Biochemist: What is the target, and where does the binder sit?

Structural biologist: It is a DUF2203 domain-containing protein from unclassified Cyanobacteriota, possibly just one domain. The site is mostly helical, with some strand and loop residues, and mixes hydrophobic and charged side chains. All structures and binding effects here are computed, not measured, and may be mistaken.

Biochemist: The target sequence is: MPAQAPTKKFFSLEEAVALLPFVRATFAEAHKAMLPLRDEVILYKRLQQSREEEALDYDDPDLVAINQILEEKISAYEDLFRLWIGKLTDKGIQVKQFEKGLIDFPYRSADTGEEYLLCWHLKDDGLFYFHGPNEGFAGRKPITLLPE

The starting binder, a 125-residue nanobody numbered sequentially along its chain, is: QVQLVETGGGLVQTGGSLRLSCKASGRKLKRKLMGWFRQAPGKERDFVAKISKKGKQTTYADSVKGRFTISRDNASNMVYLLMNNLKPEDTAVYYCAATRNSSEFADNELFYNYWGQGTQVTVSS

Predicted structure:
Amino acid sequence: MPAQAPTKKFFSLEEAVALLPFVRATFAEAHKAMLPLRDEVILYKRLQQSREEEALDYDDPDLVAINQILEEKISAYEDLFRLWIGKLTDKGIQVKQFEKGLIDFPYRSADTGEEYLLCWHLKDDGLFYFHGPNEGFAGRKPITLLPE
Amino acid sequence: QVQLVETGGGLVQTGGSLRLSCKASGRKLKRKLMGWFRQAPGKERDFVAKISKKGKQTTYADSVKGRFTISRDNASNMVYLLMNNLKPEDTAVYYCAATRNSSEFADNELFYNYWGQGTQVTVSS
């Protein structure tokens, strides 16, 4: 089965913090396994762009070959992405950007019932930020402002 | 091969609206998942919205939910992004993109192998 949409789980701050070592280890192993293929995808994207500038028409045989290889590499990367990201999404963690390890833990205030996202990425030393469901990374606020 | 060309960008006041269009030439879009991305000055390219091959499922970035609507017309090889209630932080170059691959991860730009050259949207205060 493909990775299913996460069943909505809400984390306490304590639960989310306790999962950070697992999340770090999962991203470290996933990146090691997947970055060579990601680099190949990036390489073939550059070849595609370069050949598009040189080609006389879109039926150019070199461009067709590059496009086919790129599609195959993207498909292979997607299969690995599903495997590794599934380890996080099966726990209810939302993965927003794989390369930077950007994740959200769904959280709901006991006091107000309002929903928030506890926000973390690999450069964060701990779980120190949150944002509203429609704000994203750019709108994150210090965890000290999180409604209980 | 498919070529994607975005149109409809421009200057608009805060609270205003724009509709972006993406025309495909070459191969038909009906077998492709389509997305919109944007890149603000000095920032990485960010996901905006995606639409399934048949148009029945749509997904939006958190920052645009409720304001933006993606749609498609496969007969005319077009994809659209209706942007309402625009804010200065929506200022960016907007890119149309396509992929034949799985829809579940298509908020990640790596999975798109066809891209337009972009159209500028500027939202003034």
């Amino acid at each position: 089965m493909p990775a299913q949409a996460p069943t909505k789980k809400f984390f306490s701050l304590e639960e989310a913090v306790a999962l950070l070592p697992f999340v770090r280890a999962t991203f470290a192993e996933a990146h090691k396994a997947m970055l060579p293929l990601r680099d190949e995808v990036i390489l073939y994207k550059r070849l595609q762009q370069s050949r598009e500038e040189e080609a006389l028409d879109y039926d150019d045989p070199d461009l067709v070959a590059i496009n086919q290889i790129l599609e195959e590499k993207i498909s292979a990367y997607e299969d690995l992405f599903r495997l590794w990201i599934g380890k996080l999404t099966d726990k209810g963690i939302q993965v927003k950007q794989f390369e930077k390890g950007l994740i959200d833990f769904p959280y709901r205030s006991a006091d107000t019932g309002e929903e928030y996202l506890l926000c973390w990425h690999l450069k964060d030393d701990g779980l120190f930020y949150f944002h509203g469901p429609n704000e994203g990374f750019a709108g994150r606020k210090p965890i000290t402002l999180l409604p209980e | 091969q498919v070529q994607l060309v975005e149109t409809g960008g421009g200057l608009v006041q805060t609270g205003g609206s724009l509709r972006l269009s993406c025309k495909a030439s070459g191969r038909k879009l009906k077998r492709k998942l389509m997305g919109w991305f944007r890149q603000a000055p000095g920032k990485e390219r960010d996901f905006v919205a995606k639409i399934s091959k048949k148009g029945k499922q749509t997904t939006y970035a958190d920052s645009v939910k409720g304001r933006f609507t993606i749609s498609r017309d496969n007969a005319s090889n077009m994809v659209y992004l209706l942007m309402n209630n625009l804010k200065p932080e929506d200022t960016a170059v907007y890119y149309c993109a396509a992929t034949r691959n799985s829809s579940e991860f298509a908020d990640n730009e790596l999975f798109y192998n066809y891209w337009g050259q972009g159209t500028q949207v500027t939202v003034s205060s």

How do they meet?

Structural biologist: Mainly through the binder's CDR3 loop. Its F105, L110 and F111 cover a patch including target V41, I74, Y77 and F81, while its backbone hydrogen-bonds to target K45 and Q48. Each trial is compared with the reference, the best design so far.

Biochemist: In CDR3, would N to M at position 108 with F to Y at position 111 help or hurt?

Structural biologist: Hurt, and badly, by prediction. Binder N108 originally grazes target F81 and E99, and F111 rests against target I74, Y77, E78 and F81. The variant has no reliable pose. An added hydroxyl may suit that largely hydrophobic patch poorly, but either substitution could be responsible. Neither is kept.

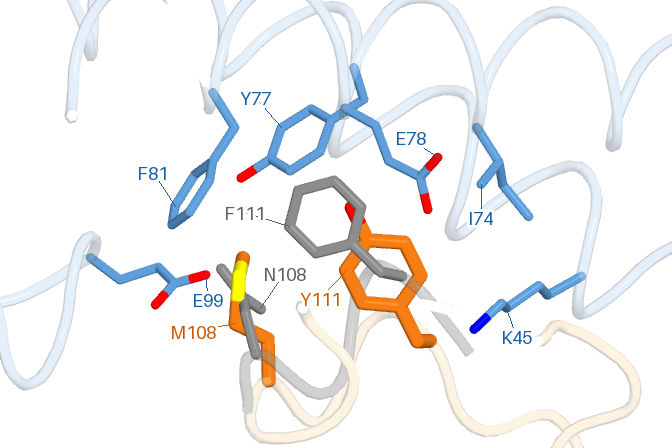
N to M at 108 and F to Y at 111 near target I74, Y77, F81 and E99, with old side chains gray, new ones orange and target residues blue. The close-ups each come from a single predicted structure, whose polar contacts are dashed; the text counts only contacts that most of the models share.

Biochemist: In which direction do D to Y at position 107 and L to I at position 110 push binding?

Structural biologist: Sharply upward in the model, so both enter the reference. Binder D107 has no stable contact, and tyrosine only brushes target F81, V95 and K96. Isoleucine keeps leucine's packing on target V41 and Y77 and its backbone bond to K45, but loses R38. These contacts don't explain so large a gain, and neither substitution can take sole credit.

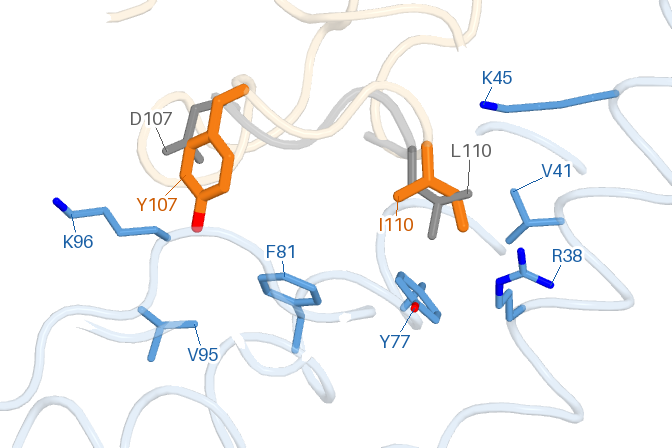
D to Y at 107 and L to I at 110, with target V41, K45, Y77, F81, V95 and K96.

Biochemist: Is N to K at position 101 bad news for binding?

Structural biologist: No, predicted binding rises, and it is kept. This CDR3 asparagine lies against target I74, whereas lysine hydrogen-bonds to target S75. Binder S103 also gains a hydrogen bond to target E78, and binder N108 settles against target F81, although backbone bonds to target K45 and Q48 from binder E109 and N113 disappear. Lysine's reach and charge may suit this acidic stretch of helix.

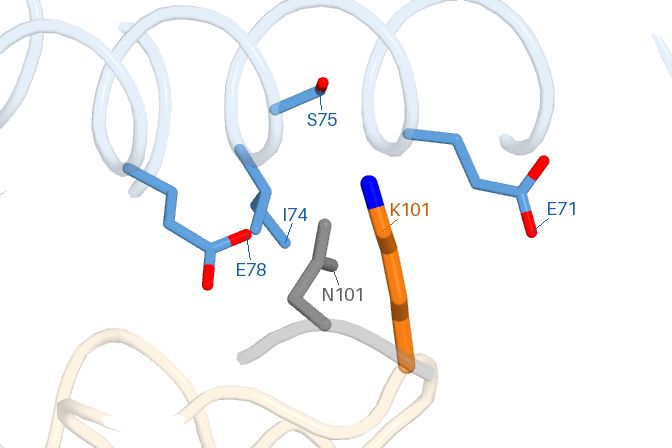
N to K at 101, with target E71, I74, S75 and E78.

Biochemist: How would Y to H at position 112 change engagement with the target?

Structural biologist: It is expected to weaken it, so tyrosine stays. Both bond to target K45 through the CDR3 backbone. Elsewhere, binder K101 gains a salt bridge to target E78, but binder E104 loses one to target R82, and binder N108 leaves target F81. The cost may be indirect, through a shifted loop.

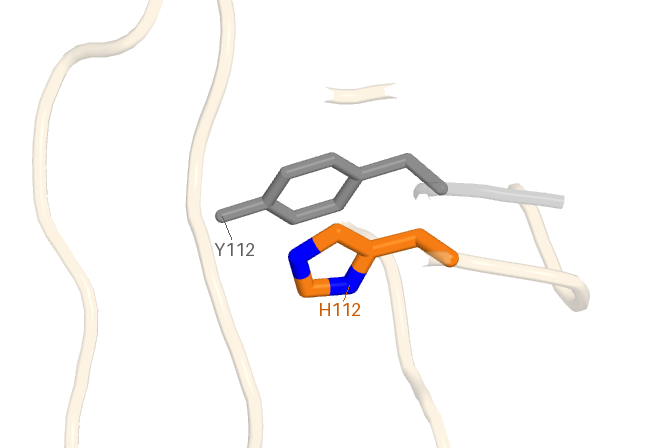
Y to H at 112, with no target residue close enough to draw.

Biochemist: How do you rate F to R at position 105?

Structural biologist: Very harmful, the prediction says, and it is dropped. Binder F105 lies against target E78, F81 and R82, while arginine leaves no dependable pose. It probably sacrifices useful ring packing and brings a positive charge beside target R82.

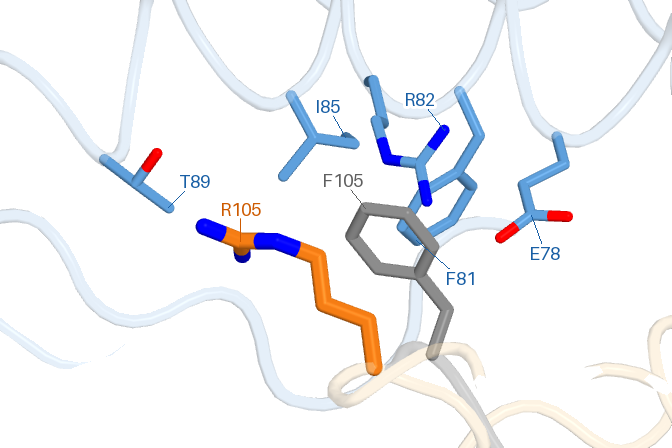
F to R at 105, with target E78, F81, R82 and I85.

Biochemist: Would S to K at position 102 help or hurt?

Structural biologist: Hurt, according to the model, so serine remains. At this CDR3 position, both barely reach target E78, and lysine forms no salt bridge with it. Binder R27 loses its packing on target Y58, but the local contacts offer no explanation.

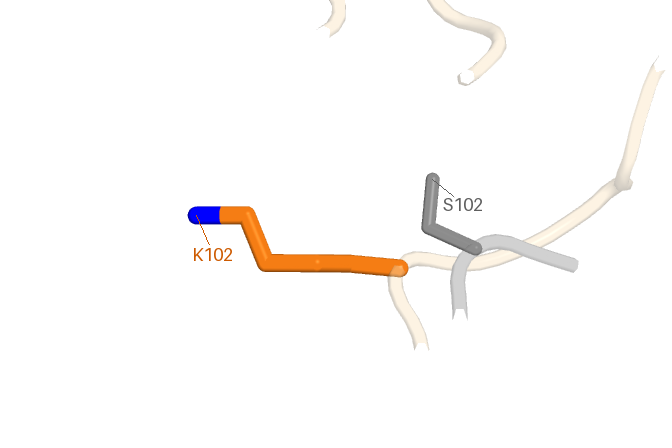
S to K at 102, with no target residue near enough to show.

Biochemist: Which way does S to I at position 102 push binding?

Structural biologist: Downward, as computed, and it is discarded. Isoleucine, like serine, only skims target E78. Binder K101 and F105 gain packing on target S75 and I85 respectively, while binder R27 again leaves target Y58. Since charged and hydrophobic replacements both fare worse, the loop may prefer something small here.

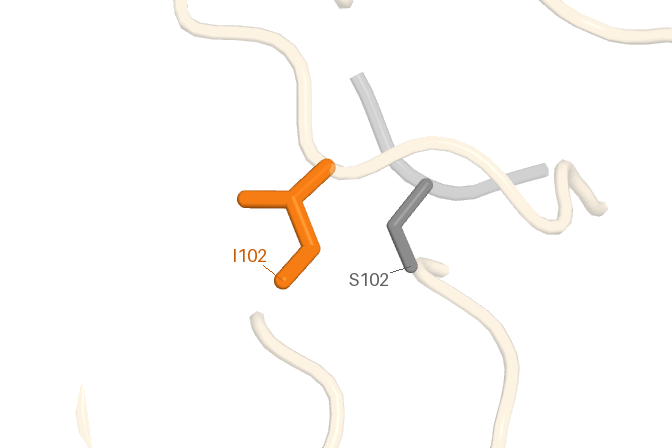
S to I at 102, with no target residue within drawing range.

Biochemist: Is Y to I at position 112 bad news?

Structural biologist: It is neutral news by prediction, so the reference stands. The backbone bond to target K45 survives, and binder E109 regains its own. A ring seems unnecessary here. Given the histidine result, hydrophobic character may help support the loop.

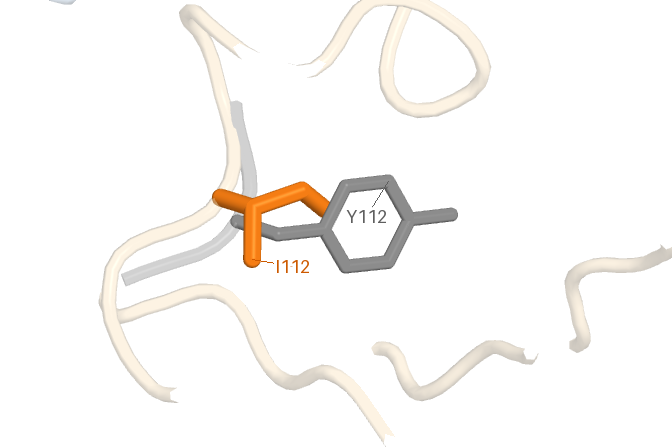
Y to I at 112, with no target residue close enough to appear.

Biochemist: How would R to L at position 100 change engagement?

Structural biologist: It strengthens modelled engagement and joins the reference. This CDR3 arginine touches target N67 and forms a salt bridge with target E71, whereas leucine nestles against target L70 and E71. Binder Y114 gains hydrogen bonds to target Q48 and E52, and binder V2 meets target Y58. Hydrophobic packing may be worth more here than a salt bridge, which must compete with water.

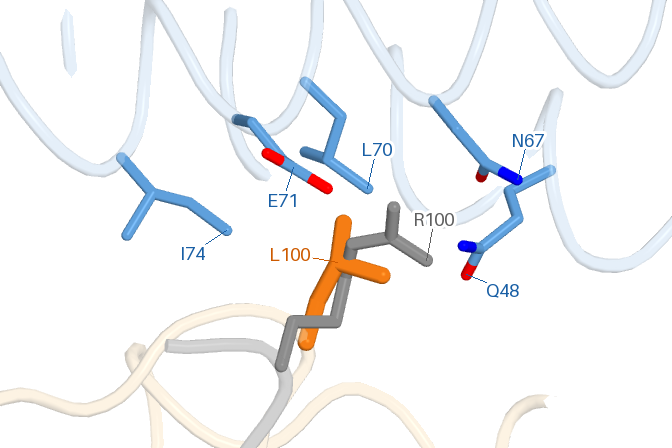
R to L at 100, with target Q48, N67, L70, E71 and I74.

Biochemist: Over in CDR1, how do you rate R to L at position 27?

Structural biologist: Most likely neutral for predicted binding, and not adopted. In this reference, binder R27 has no lasting target contact, and leucine makes none either. Binder V2 and K28 lose their packing on target Y58 at no evident cost.

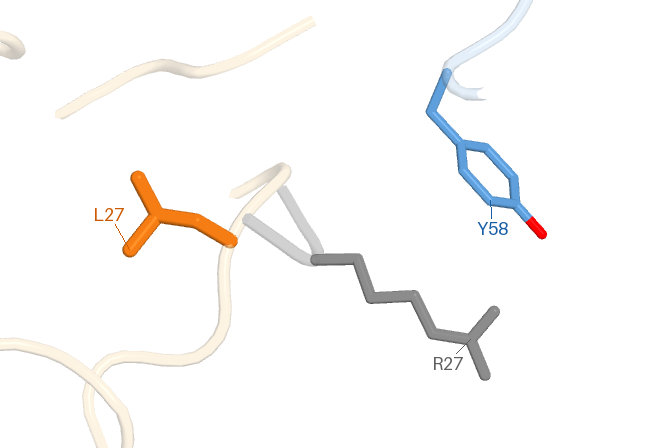
R to L at 27, with target Y58.

Biochemist: Would K to T at position 28 help or hurt?

Structural biologist: Neither, really, in the prediction, so lysine stays. This CDR1 lysine forms a salt bridge with target E52 and leans on target Y58. The shorter, uncharged threonine loses both, suggesting that these contacts contribute little.

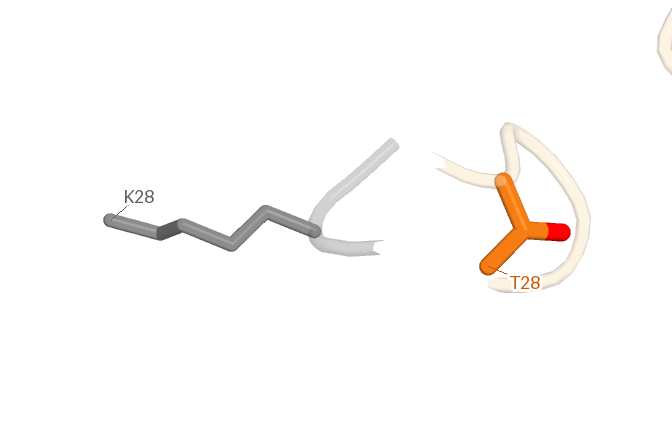
K to T at 28, with the old binder laid onto the new pose and no target residue close enough to draw.

Biochemist: In which direction do F to W at position 105 and F to I at position 111 push binding?

Structural biologist: Steeply downward, by prediction, and neither is retained. Tryptophan keeps target F81 and R82 but trades E78 for I85. Binder F111 spans target I74, Y77 and E78, whereas isoleucine reaches only I74. Binder L100 also loses target L70. Thinner packing is a plausible cause, though the two effects can't be separated.

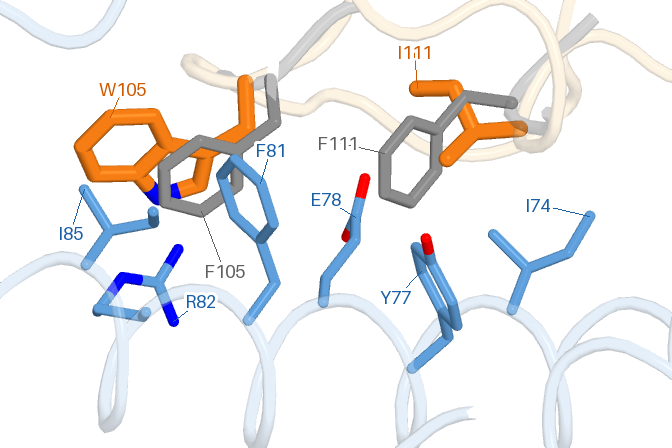
F to W at 105 and F to I at 111, with target I74, Y77, E78, F81, R82 and I85.

Biochemist: Is R to K at position 27 bad news?

Structural biologist: No, computed binding stays about level, and arginine is kept. Neither side chain steadily touches the target. Binder K101 gains a salt bridge to target E78 without evident benefit. Together with leucine, this suggests position 27 is tolerant.

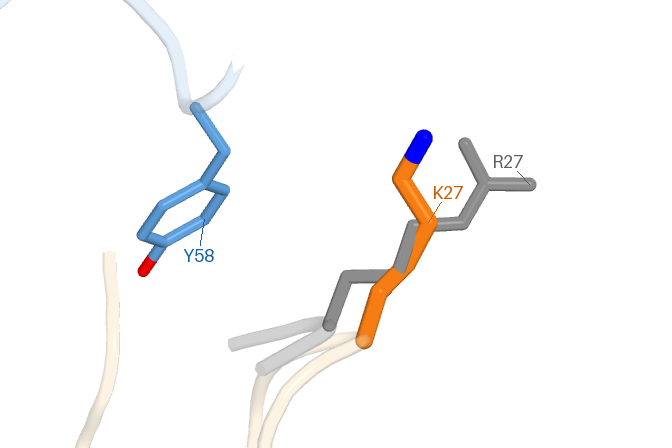
R to K at 27, with target Y58.

Biochemist: How would N to G at position 108 change engagement?

Structural biologist: It weakens predicted engagement, so asparagine stays. Binder N108 now sits against target F81 and hydrogen-bonds to target E99. Glycine does neither, and binder Y114 also loses target E52. The missing side chain and a more flexible loop could both contribute.

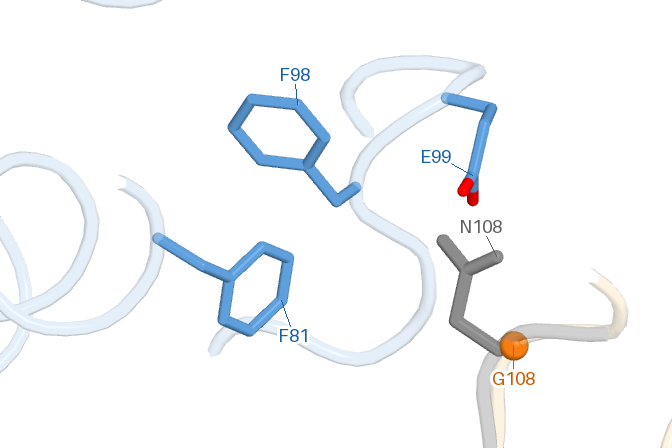
N to G at 108, with target F81, F98 and E99.

Biochemist: How do you rate F to L at position 105 with Y to F at position 112?

Structural biologist: Strongly harmful in the model, so both are dropped. Leucine retains target F81 and R82 but loses E78, while binder F112 preserves the backbone bond to target K45. Since position 112 tolerates isoleucine, I suspect the lost ring at 105, but this trial doesn't isolate it.

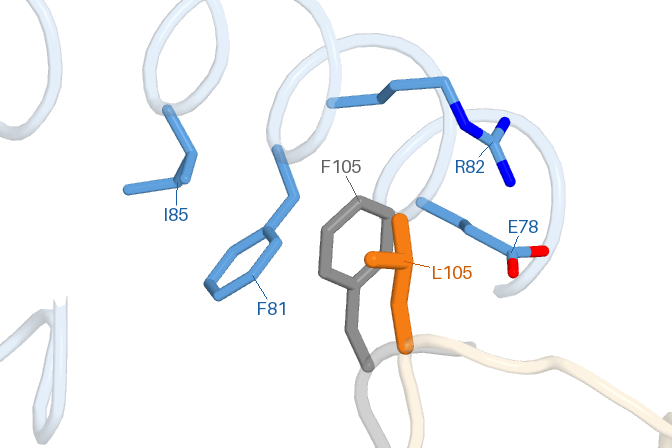
F to L at 105, with target E78, F81, R82 and I85.

Biochemist: Which design is best overall?

Structural biologist: The one carrying R to L at position 100, N to K at position 101, D to Y at position 107 and L to I at position 110. It is predicted to bind far better than the start, with a confidently modelled interface.

Its sequence is: QVQLVETGGGLVQTGGSLRLSCKASGRKLKRKLMGWFRQAPGKERDFVAKISKKGKQTTYADSVKGRFTISRDNASNMVYLLMNNLKPEDTAVYYCAATLKSSEFAYNEIFYNYWGQGTQVTVSS

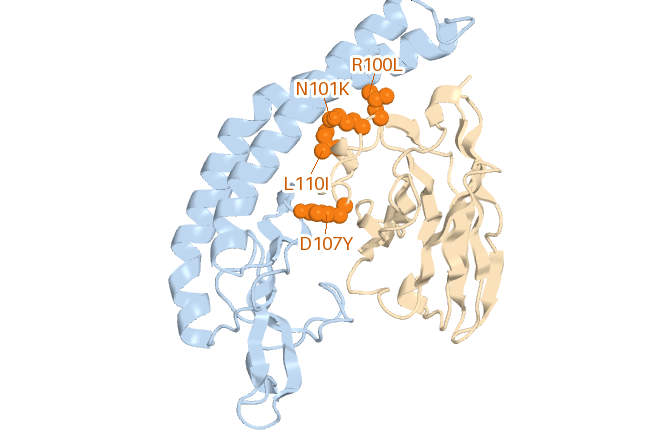
The final complex, with the target pale blue, the binder pale orange and side chains that differ from the start as orange spheres.

Biochemist: So what does this target want from a binder?

Structural biologist: The predictions favor hydrophobic CDR3 packing along its helices: phenylalanine at binder 105 against target F81 and R82, phenylalanine at 111 against target I74 and Y77, and leucine at 100 against target L70. Isoleucine at 110, against target V41 and Y77, is favored together with tyrosine at 107.

Around that core, they favor lysine at 101 near target S75, a small serine at 102, and asparagine at 108 bonding to target E99. Binder 110 and 112 hold target K45 through their backbones. Framework salt bridges, binder E44 to target K100 and binder D62 to target K96, are present but untested, while binder 27 and 28 appear forgiving.

The predictions argue against arginine at 105, bulk at 102, glycine at 108 and histidine at 112. Above all, they favor keeping both phenylalanines, since every variant altering either fares far worse, although 111 never changes alone.